The starting design is a 66-residue, three-helix minibinder set against allophanate hydrolase subunit 1 from Alphaproteobacteria. Every structure and binding effect here is computed, not measured.

Target: MTLGRYALMACGDDALRILCGPGDVRHDLASMLTSDHAWLEVVPGRIDVTVAFDPHTHSMNNAHARLMAALENDPGTRRRDQRVHELVVEFGGAAGPDLAPLAARLGRPESEIAGMIENSPLQVDMLGFTPGFAYLAGLDAALVSERLANPRTRVPAGSVGLITGQIGLYALDGPGGWPIVGRVLSPLFDRAAAQPFVLGAGDRVVLRRLTRP

Starting binder: MVEELEEQFEAFIDLAESSGNLRGYLRDIRHTLYNFPYFYGDDDDDEAYRIVWRYYRRLRRLVRRR

A model of the two together, with the target as the first chain:
């Protein structure tokens, strides 16, 4: 088994990036590296996985050698724990100001777009942008949407953004240029919890529309 | 954009300090930091990246002081 197949890059003073390509390989590697218990954090990106180490106790060279060794001993089969989050979303209206324009542009009722989102097999692809912001892959490709010409300076926490192929979920208020189609009703951020941000990379997400009479 | 980023991270640090759980917040800022190129990457701004790193190092120091 060859274990030299990934390019490794330093990231800042405390991290190493493994260029492994997109898809489930990122989440599989992240699971293996997390189970190694050698790293302060394991962060999946879009085409890589980044591992953090304590720069006061390990040099970059020591961390690099440890990572090479971990990758050489990779058994090739990984058990992955996948959390599933069911989140209730209020689509449209004040919660989703861009749903009506999107519906008009696609020639579909708003309710049909909401259903297409509900039926999409969504997974957290990575976290980033603002703290706790989740990029979800798996959106129905028929939902074609592009960034707003004029990004908003403040998008409320819970907002559901949509561009082609992706859903974005805001854990905190923040700026953003994605069309907003709804808002998750339960908090994605709990300042008092041991894990303040609810969603993790690799988690599955099911969006359920709020049922109204 | 630079001013909005600084305001956002000042608020984030204030949340982290008031929470009593600096390590949990440090974990989440790493996702923003290490994934920075994927959301600012096409027009990557060296100044914005330096700002995120400055706030990350500040939070890392706070965690070490316990």
């Amino acid at each position: 088994m060859t274990l030299g197949r990934y390019a490794l890059m330093a990231c800042g003073d405390d991290a190493l990036r493994i260029l492994c390509g997109p898809g489930d390989v990122r989440h599989d590697l992240a699971s293996m590296l997390t189970s190694d218990h050698a790293w302060l954090e394991v962060v999946p990106g879009r085409i890589d996985v980044t591992v953090a180490f304590d720069p006061h106790t390990h040099s970059m060279n020591n961390a690099h050698a440890r990572l090479m060794a971990a990758l050489e001993n990779d058994p090739g089969t990984r058990r992955r724990d996948q959390r599933v989050h069911e989140l209730v979303v209020e689509f449209g209206g004040a919660a989703g100001p861009d749903l009506a324009p999107l519906a008009a542009r696609l020639g579909r009722p708003e309710s049909e777009i909401a259903g297409m989102i509900e039926n999409s097999p969504l997974q957290v692809d990575m976290l980033g942008f603002t703290p706790g912001f989740a990029y979800l892959a798996g959106l129905d490709a028929a939902l074609v949407s592009e960034r707003l010409a004029n990004p908003r300076t403040r998008v409320p926490a819970g907002s559901v953004g949509l561009i082609t192929g992706q859903i974005g979920l805001y854990a905190l208020d923040g700026p953003g240029g994605w069309p907003i189609v709804g808002r998750v009703l339960s908090p994605l951020f709990d300042r008092a919890a041991a894990q303040p941000f609810v969603l993790g990379a690799g988690d599955r997400v099911v969006l359920r529309r709020l049922t109204r009479p | 954009m630079v001013e909005e980023l600084e305001e956002q991270f000042e608020a984030f640090i204030d949340l982290a300090e008031s929470s009593g759980n600096l390590r949990g917040y440090l974990r989440d800022i790493r996702h923003t930091l290490y994934n920075f190129p994927y959301f600012y990457g096409d027009d990557d701004d060296d100044e914005a990246y330096r700002i995120v790193w400055r706030y990350y190092r500040r939070l890392r120091r706070l965690v070490r002081r316990r």

The binder's second helix lies across the middle of the site, meeting target residues Glu41 to Asp48 and the stretch around Leu127. Its first helix reaches the target's Pro131, Phe189 and Phe197, while its third faces the acidic Asp13, Asp14 and Asp54. Each round mutates the parent sequence, meaning the best design so far, and is judged against it.

## Round 1: T32R and N35I

Q: Before T32R with N35I goes on an order sheet, does it hurt binding?

A: Yes, predicted binding suffers. On helix 2, Arg32 makes hydrogen bonds to the target backbone that threonine lacks. But Ile35, now against target Met126, cannot reproduce asparagine's hydrogen bonds to the backbone of Pro44 and Leu127. That loss may outweigh the gains, though either mutation could be responsible. The parent sequence stays.

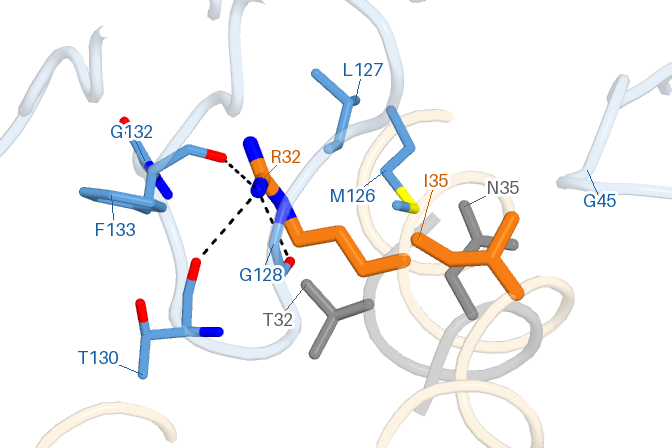
T32R and N35I near target Met126, Leu127, Gly128 and Thr130, with old side chains gray, new ones orange and target residues blue. The close-ups each come from a single predicted structure, whose polar contacts are dashed; the text counts only contacts that most of the models share.

## Round 2: R27K and Y34G

Q: Is R27K with Y34G an upgrade or a downgrade?

A: A large predicted downgrade, leaving no reliable placement for the binder. In the parent sequence, Arg27 pairs with target Glu41, while Tyr34 covers target Cys11, Ala15, Val43, Thr50 and Ala52 and hydrogen-bonds to Asp14. Glycine would leave that patch bare and may also loosen helix 2. Both mutations are dropped.

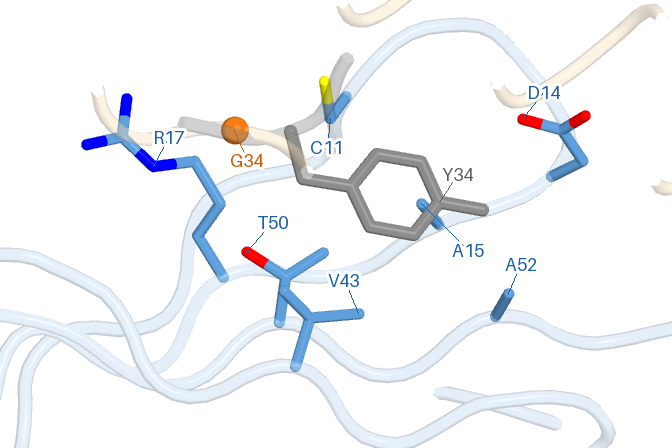
Y34G beside target Cys11, Asp14, Val43 and Thr50.

## Round 3: R30K and R64N

Q: Should R30K with R64N bind worse than the parent sequence?

A: Yes, it is expected to bind worse, and it is set aside. Lys30 still touches target Glu41 but loses Ala52. On helix 3, neutral Asn64 gives up arginine's salt bridge to target Asp54 and its contact with His56. The binder's Arg60 also loses its bridge to Asp13, so poorer charge pairing is a plausible cause.

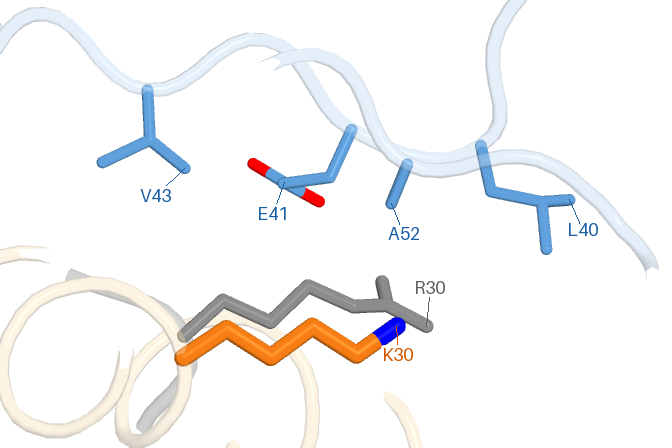
R30K near target Glu41 and Ala52.

## Round 4: S18E

Q: Does S18E hurt or help binding?

A: Neither, by prediction. On helix 1, serine's hydrogen bond to target Arg191 becomes a salt bridge. Trading one polar interaction for another apparently gains little, so the parent sequence keeps Ser18.

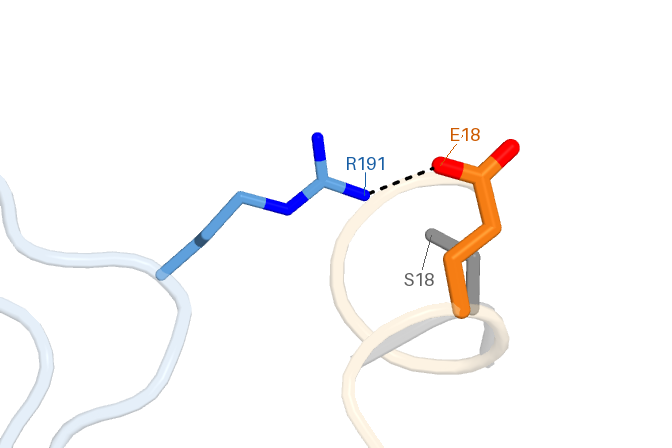
S18E beside target Arg191.

## Round 5: N21F and H31M

Q: Up, down or flat: binding after N21F and H31M?

A: Far down in the prediction, with no dependable bound structure. The binder's loop residue Asn21 normally hydrogen-bonds to the backbone of target Ala193 and Ala194, which a phenylalanine side chain cannot do. Methionine replaces the His31 ring that rests against target Val43 and Leu127. Either change could matter, and neither is kept.

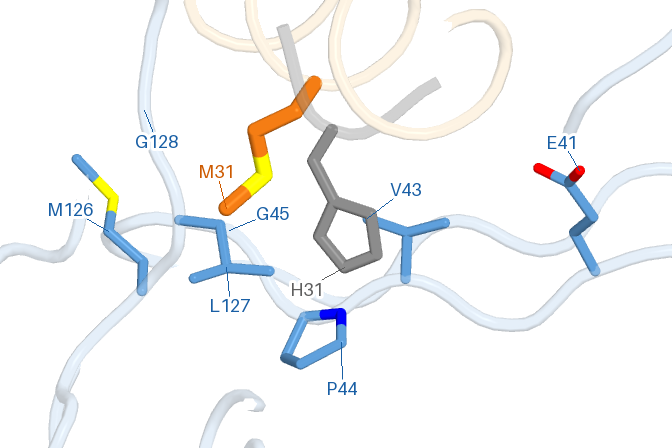
H31M near target Val43 and Leu127.

## Round 6: Y34E and Y40F

Q: Would a design carrying Y34E and Y40F lose binding?

A: Yes, predicted binding suffers badly, and the binder's position becomes uncertain. Glutamate would put a negative charge on a largely nonpolar patch beside target Asp14. That seems more disruptive than removing the hydroxyl from Tyr40, a loop residue touching target Phe129, but the two are not tested separately. The parent sequence stands.

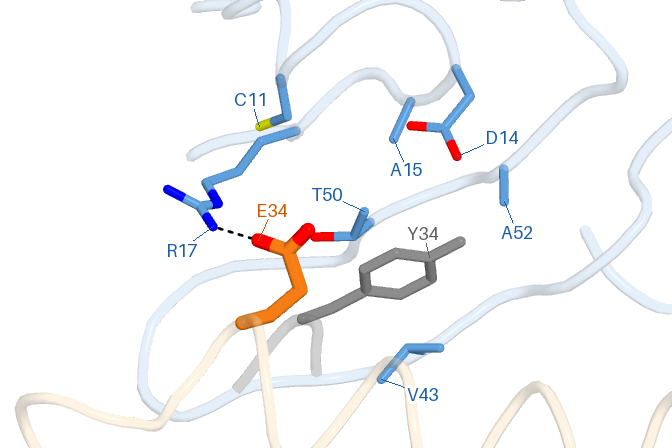
Y34E beside target Asp14, Ala15, Val43 and Ala52.

## Round 7: R27I and R64H

Q: Upgrade or downgrade: R27I together with R64H?

A: A predicted downgrade, so both arginines stay. Ile27 still touches target Glu41 and His64 still touches target His56, but the salt bridges to Glu41 and Asp54 are gone. These acidic residues may prefer positively charged partners.

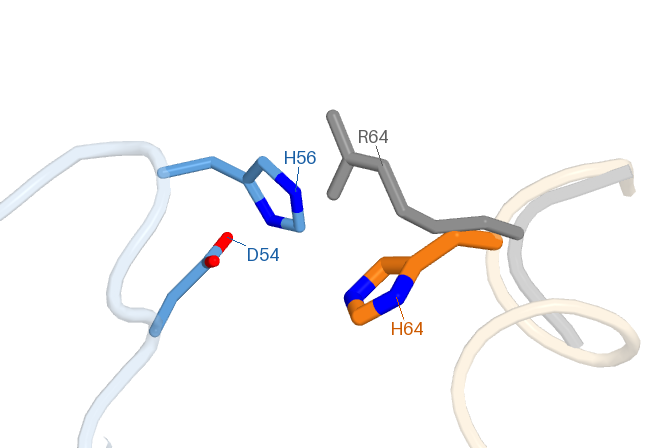
R64H near target Asp54 and His56.

## Round 8: F12Y and H31I

Q: Should we expect weaker binding from F12Y with H31I?

A: Yes, it is modelled as weaker than the parent sequence, which stays. Tyr12 on helix 1 retains target Pro131 and Phe197 as neighbours, and Ile31 retains Val43 and Leu127. The contacts do not explain the decline.

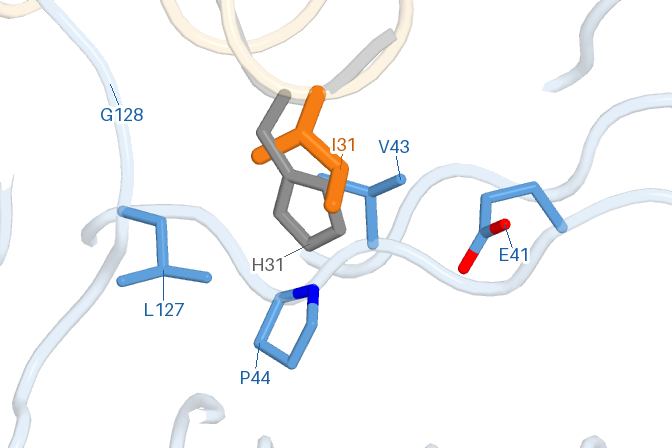
H31I beside target Val43 and Leu127.

## Round 9: G20P and Y25F

Q: Do G20P and Y25F hurt or help?

A: They help predicted binding, and both enter the parent sequence. Pro20 touches target Ala192, where glycine has no lasting contact, and may stiffen the binder's loop. Neighbouring Ser19 gains a hydrogen bond to the backbone of target Arg191. Phe25 keeps target Phe189 and Pro196 and adds Phe197, a nonpolar cluster that plausibly suits a ring without a hydroxyl. The credit belongs to the pair.

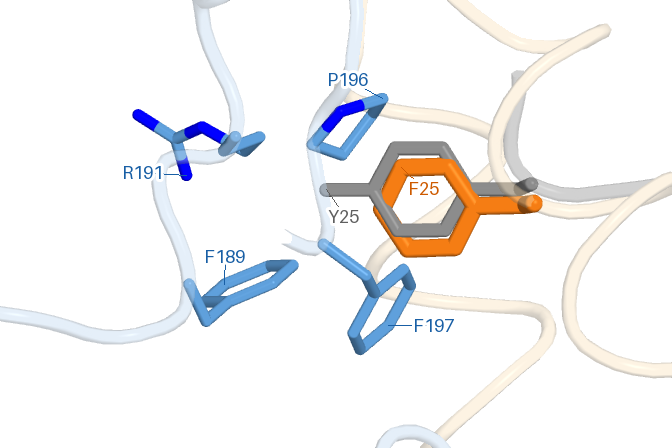
Y25F among target Phe189, Pro196 and Phe197.

## Round 10: P20I and N35D

Q: Is binding up, down or flat after P20I and N35D?

A: Sharply down, as computed, with no trustworthy complex. Isoleucine removes the loop proline next to target Ala192. Aspartate resembles Asn35 in shape, but its charged side chain cannot donate hydrogen bonds, probably a poor match for the target backbone at Pro44 and Leu127. Neither carries forward.

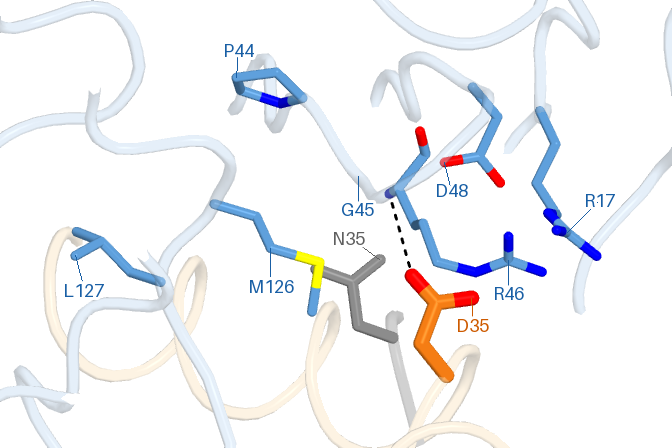
N35D near target Pro44, Asp48 and Leu127.

## Round 11: T32H and N35L

Q: Before anyone orders T32H with N35L, does it cost binding?

A: Yes, heavily in the prediction, and no convincing binding arrangement emerges. Leucine, like isoleucine and aspartate, lacks the amide that Asn35 offers the target backbone. Histidine also adds bulk where Thr32 only grazes the target's Gly128 to Pro131 loop. Both could contribute, and the pair is discarded.

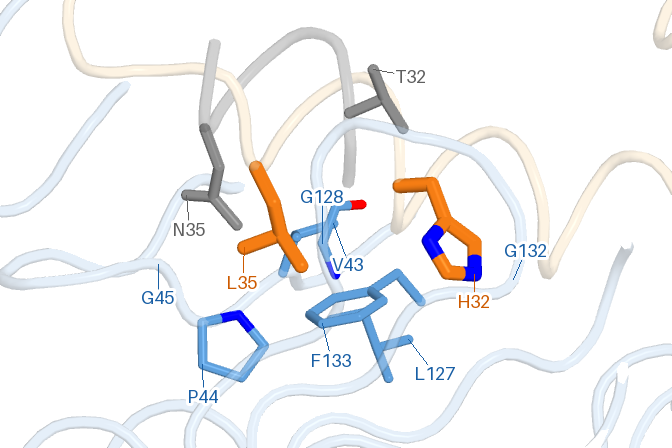
N35L and T32H near target Pro44, Leu127 and Gly128.

## Round 12: Y34M and R64H

Q: Is the Y34M and R64H variant a step up or a step down?

A: A step down in modelled binding, so the parent sequence holds. Met34 keeps its backbone hydrogen bond to target Arg17 and touches Val43 and Thr50, but loses Cys11, Ala15, Ala52 and the bond to Asp14. It appears to be only a partial substitute for tyrosine. His64 also forfeits the salt bridge to target Asp54 and a hydrogen bond to His56.

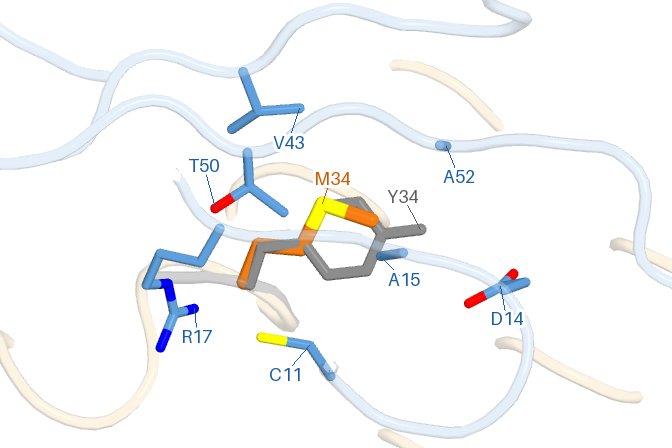
Y34M beside target Asp14, Arg17, Val43 and Thr50.

## Round 13: H31I

Q: Should H31I alone bind worse than the parent sequence?

A: Yes, it is predicted to, so His31 remains. Isoleucine still meets target Val43 and Leu127, but nearby the binder's Asp28 loses target Pro131 and Gly132, and its Arg30 loses Ala52. A branched side chain may seat helix 2 less well than the flat histidine ring.

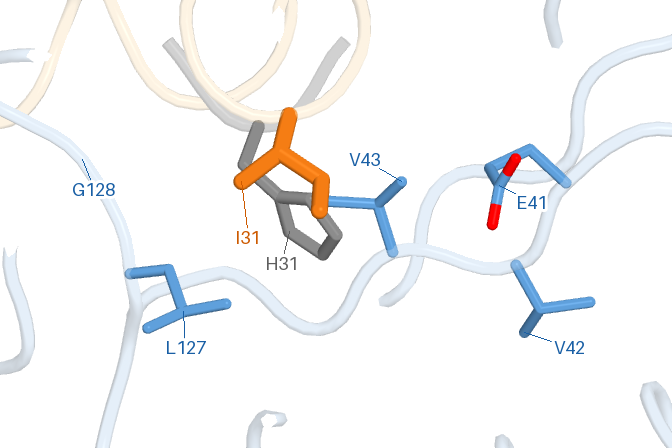
H31I near target Val43, Leu127 and Gly128.

## Round 14: T32V

Q: Does T32V help or hurt?

A: It helps computed binding and joins the parent sequence. Valine swaps threonine's hydroxyl for a methyl group, turning a glancing touch into packing against target Gly128, Phe129, Thr130 and Pro131. The binder's Arg30 also gains a salt bridge to target Glu41. A compact nonpolar side chain seems to fit here; the larger arginine and histidine are hard to judge because each comes with an Asn35 mutation.

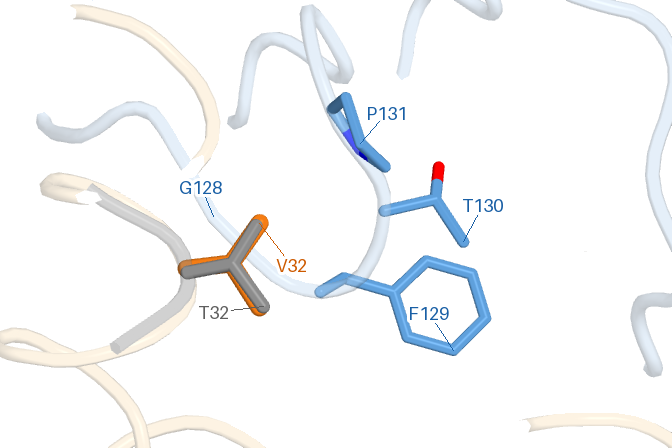
T32V beside target Gly128, Phe129, Thr130 and Pro131.

## Round 15: L15E and F39S

Q: Up, down or flat: binding after L15E and F39S?

A: Up, by prediction, and both are kept. Glu15 on helix 1 loses leucine's contact with target Leu172 but retains Phe189 and adds a salt bridge to Arg191. Ser39, at the end of helix 2, gives up target Met126 and Gly128 while gaining hydrogen bonds to Tyr135 and the Phe129 backbone. The new polar interactions may outweigh the lost packing, though neither mutation is tested alone.

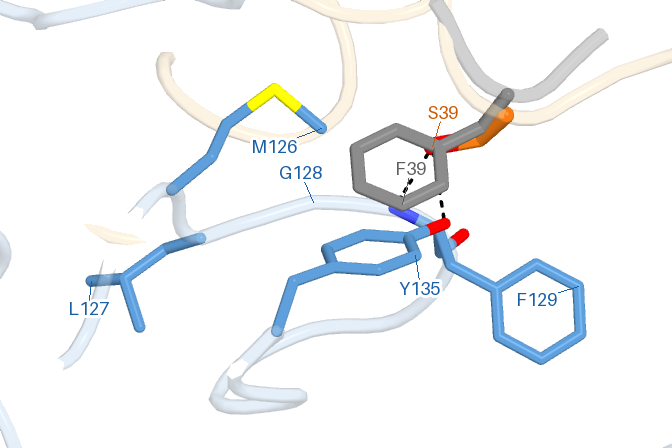
F39S near target Met126, Phe129 and Tyr135.

## Round 16: F12Y and H31I

Q: On this parent sequence, do F12Y and H31I hurt binding?

A: Yes, predicted binding suffers again, and the pair is dropped. Both positions keep their neighbours, and Tyr12 even adds target Leu172. However, the binder's Phe25 loses target Phe197, and its Ser19 no longer rests against Arg191. Since H31I is unfavourable alone, it probably contributes here too.

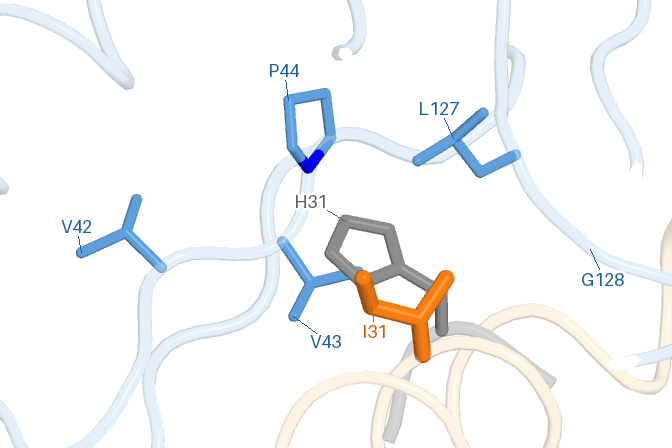
H31I beside target Val43, Pro44 and Leu127.

## What this target wants

The best design comes from round 15. It carries L15E, G20P, Y25F, T32V and F39S, and is predicted to bind far better than the start, with a confidently modelled interface.

Final binder: MVEELEEQFEAFIDEAESSPNLRGFLRDIRHVLYNFPYSYGDDDDDEAYRIVWRYYRRLRRLVRRR

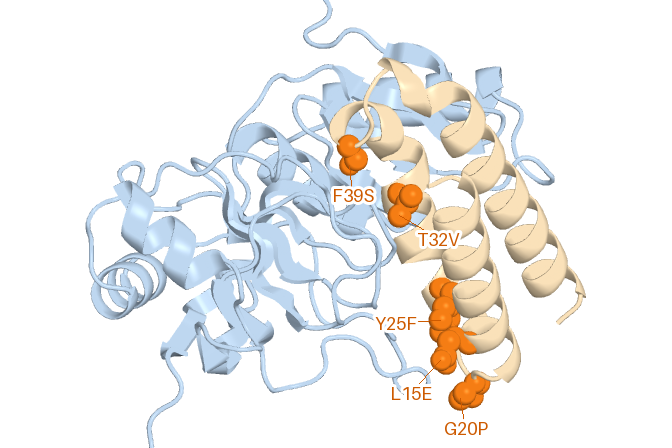
The final complex, with the target pale blue, the binder pale orange and side chains that differ from the start as orange spheres.

The predictions favor a binder anchored by helix 2. Tyr34 supplies a ring for the patch around target Val43 and a hydroxyl for Asp14, Asn35 offers an amide to the target backbone, and His31 fits against target Val43 and Leu127. Every variant replacing one of these fares worse, though only His31 is tested alone. Beside them, a small nonpolar Val32 suits the target's Gly128 to Pro131 loop.

Around that core, the favored binder has Phe12 and Phe25 against target Phe197, Pro20 in the loop, an acidic Glu15 facing target Arg191, and a small hydrogen-bonding Ser39 near target Tyr135. It also keeps arginines at 27, 30, 60 and 64 near acidic parts of the target, although only Arg30 and Arg60 form salt bridges in the final model.

The predictions argue against glycine, glutamate or methionine at binder position 34, nonpolar or acidic replacements at 35, and isoleucine at 31. Nor do they reward every added charge: a new salt bridge from position 18 leaves expected binding about the same.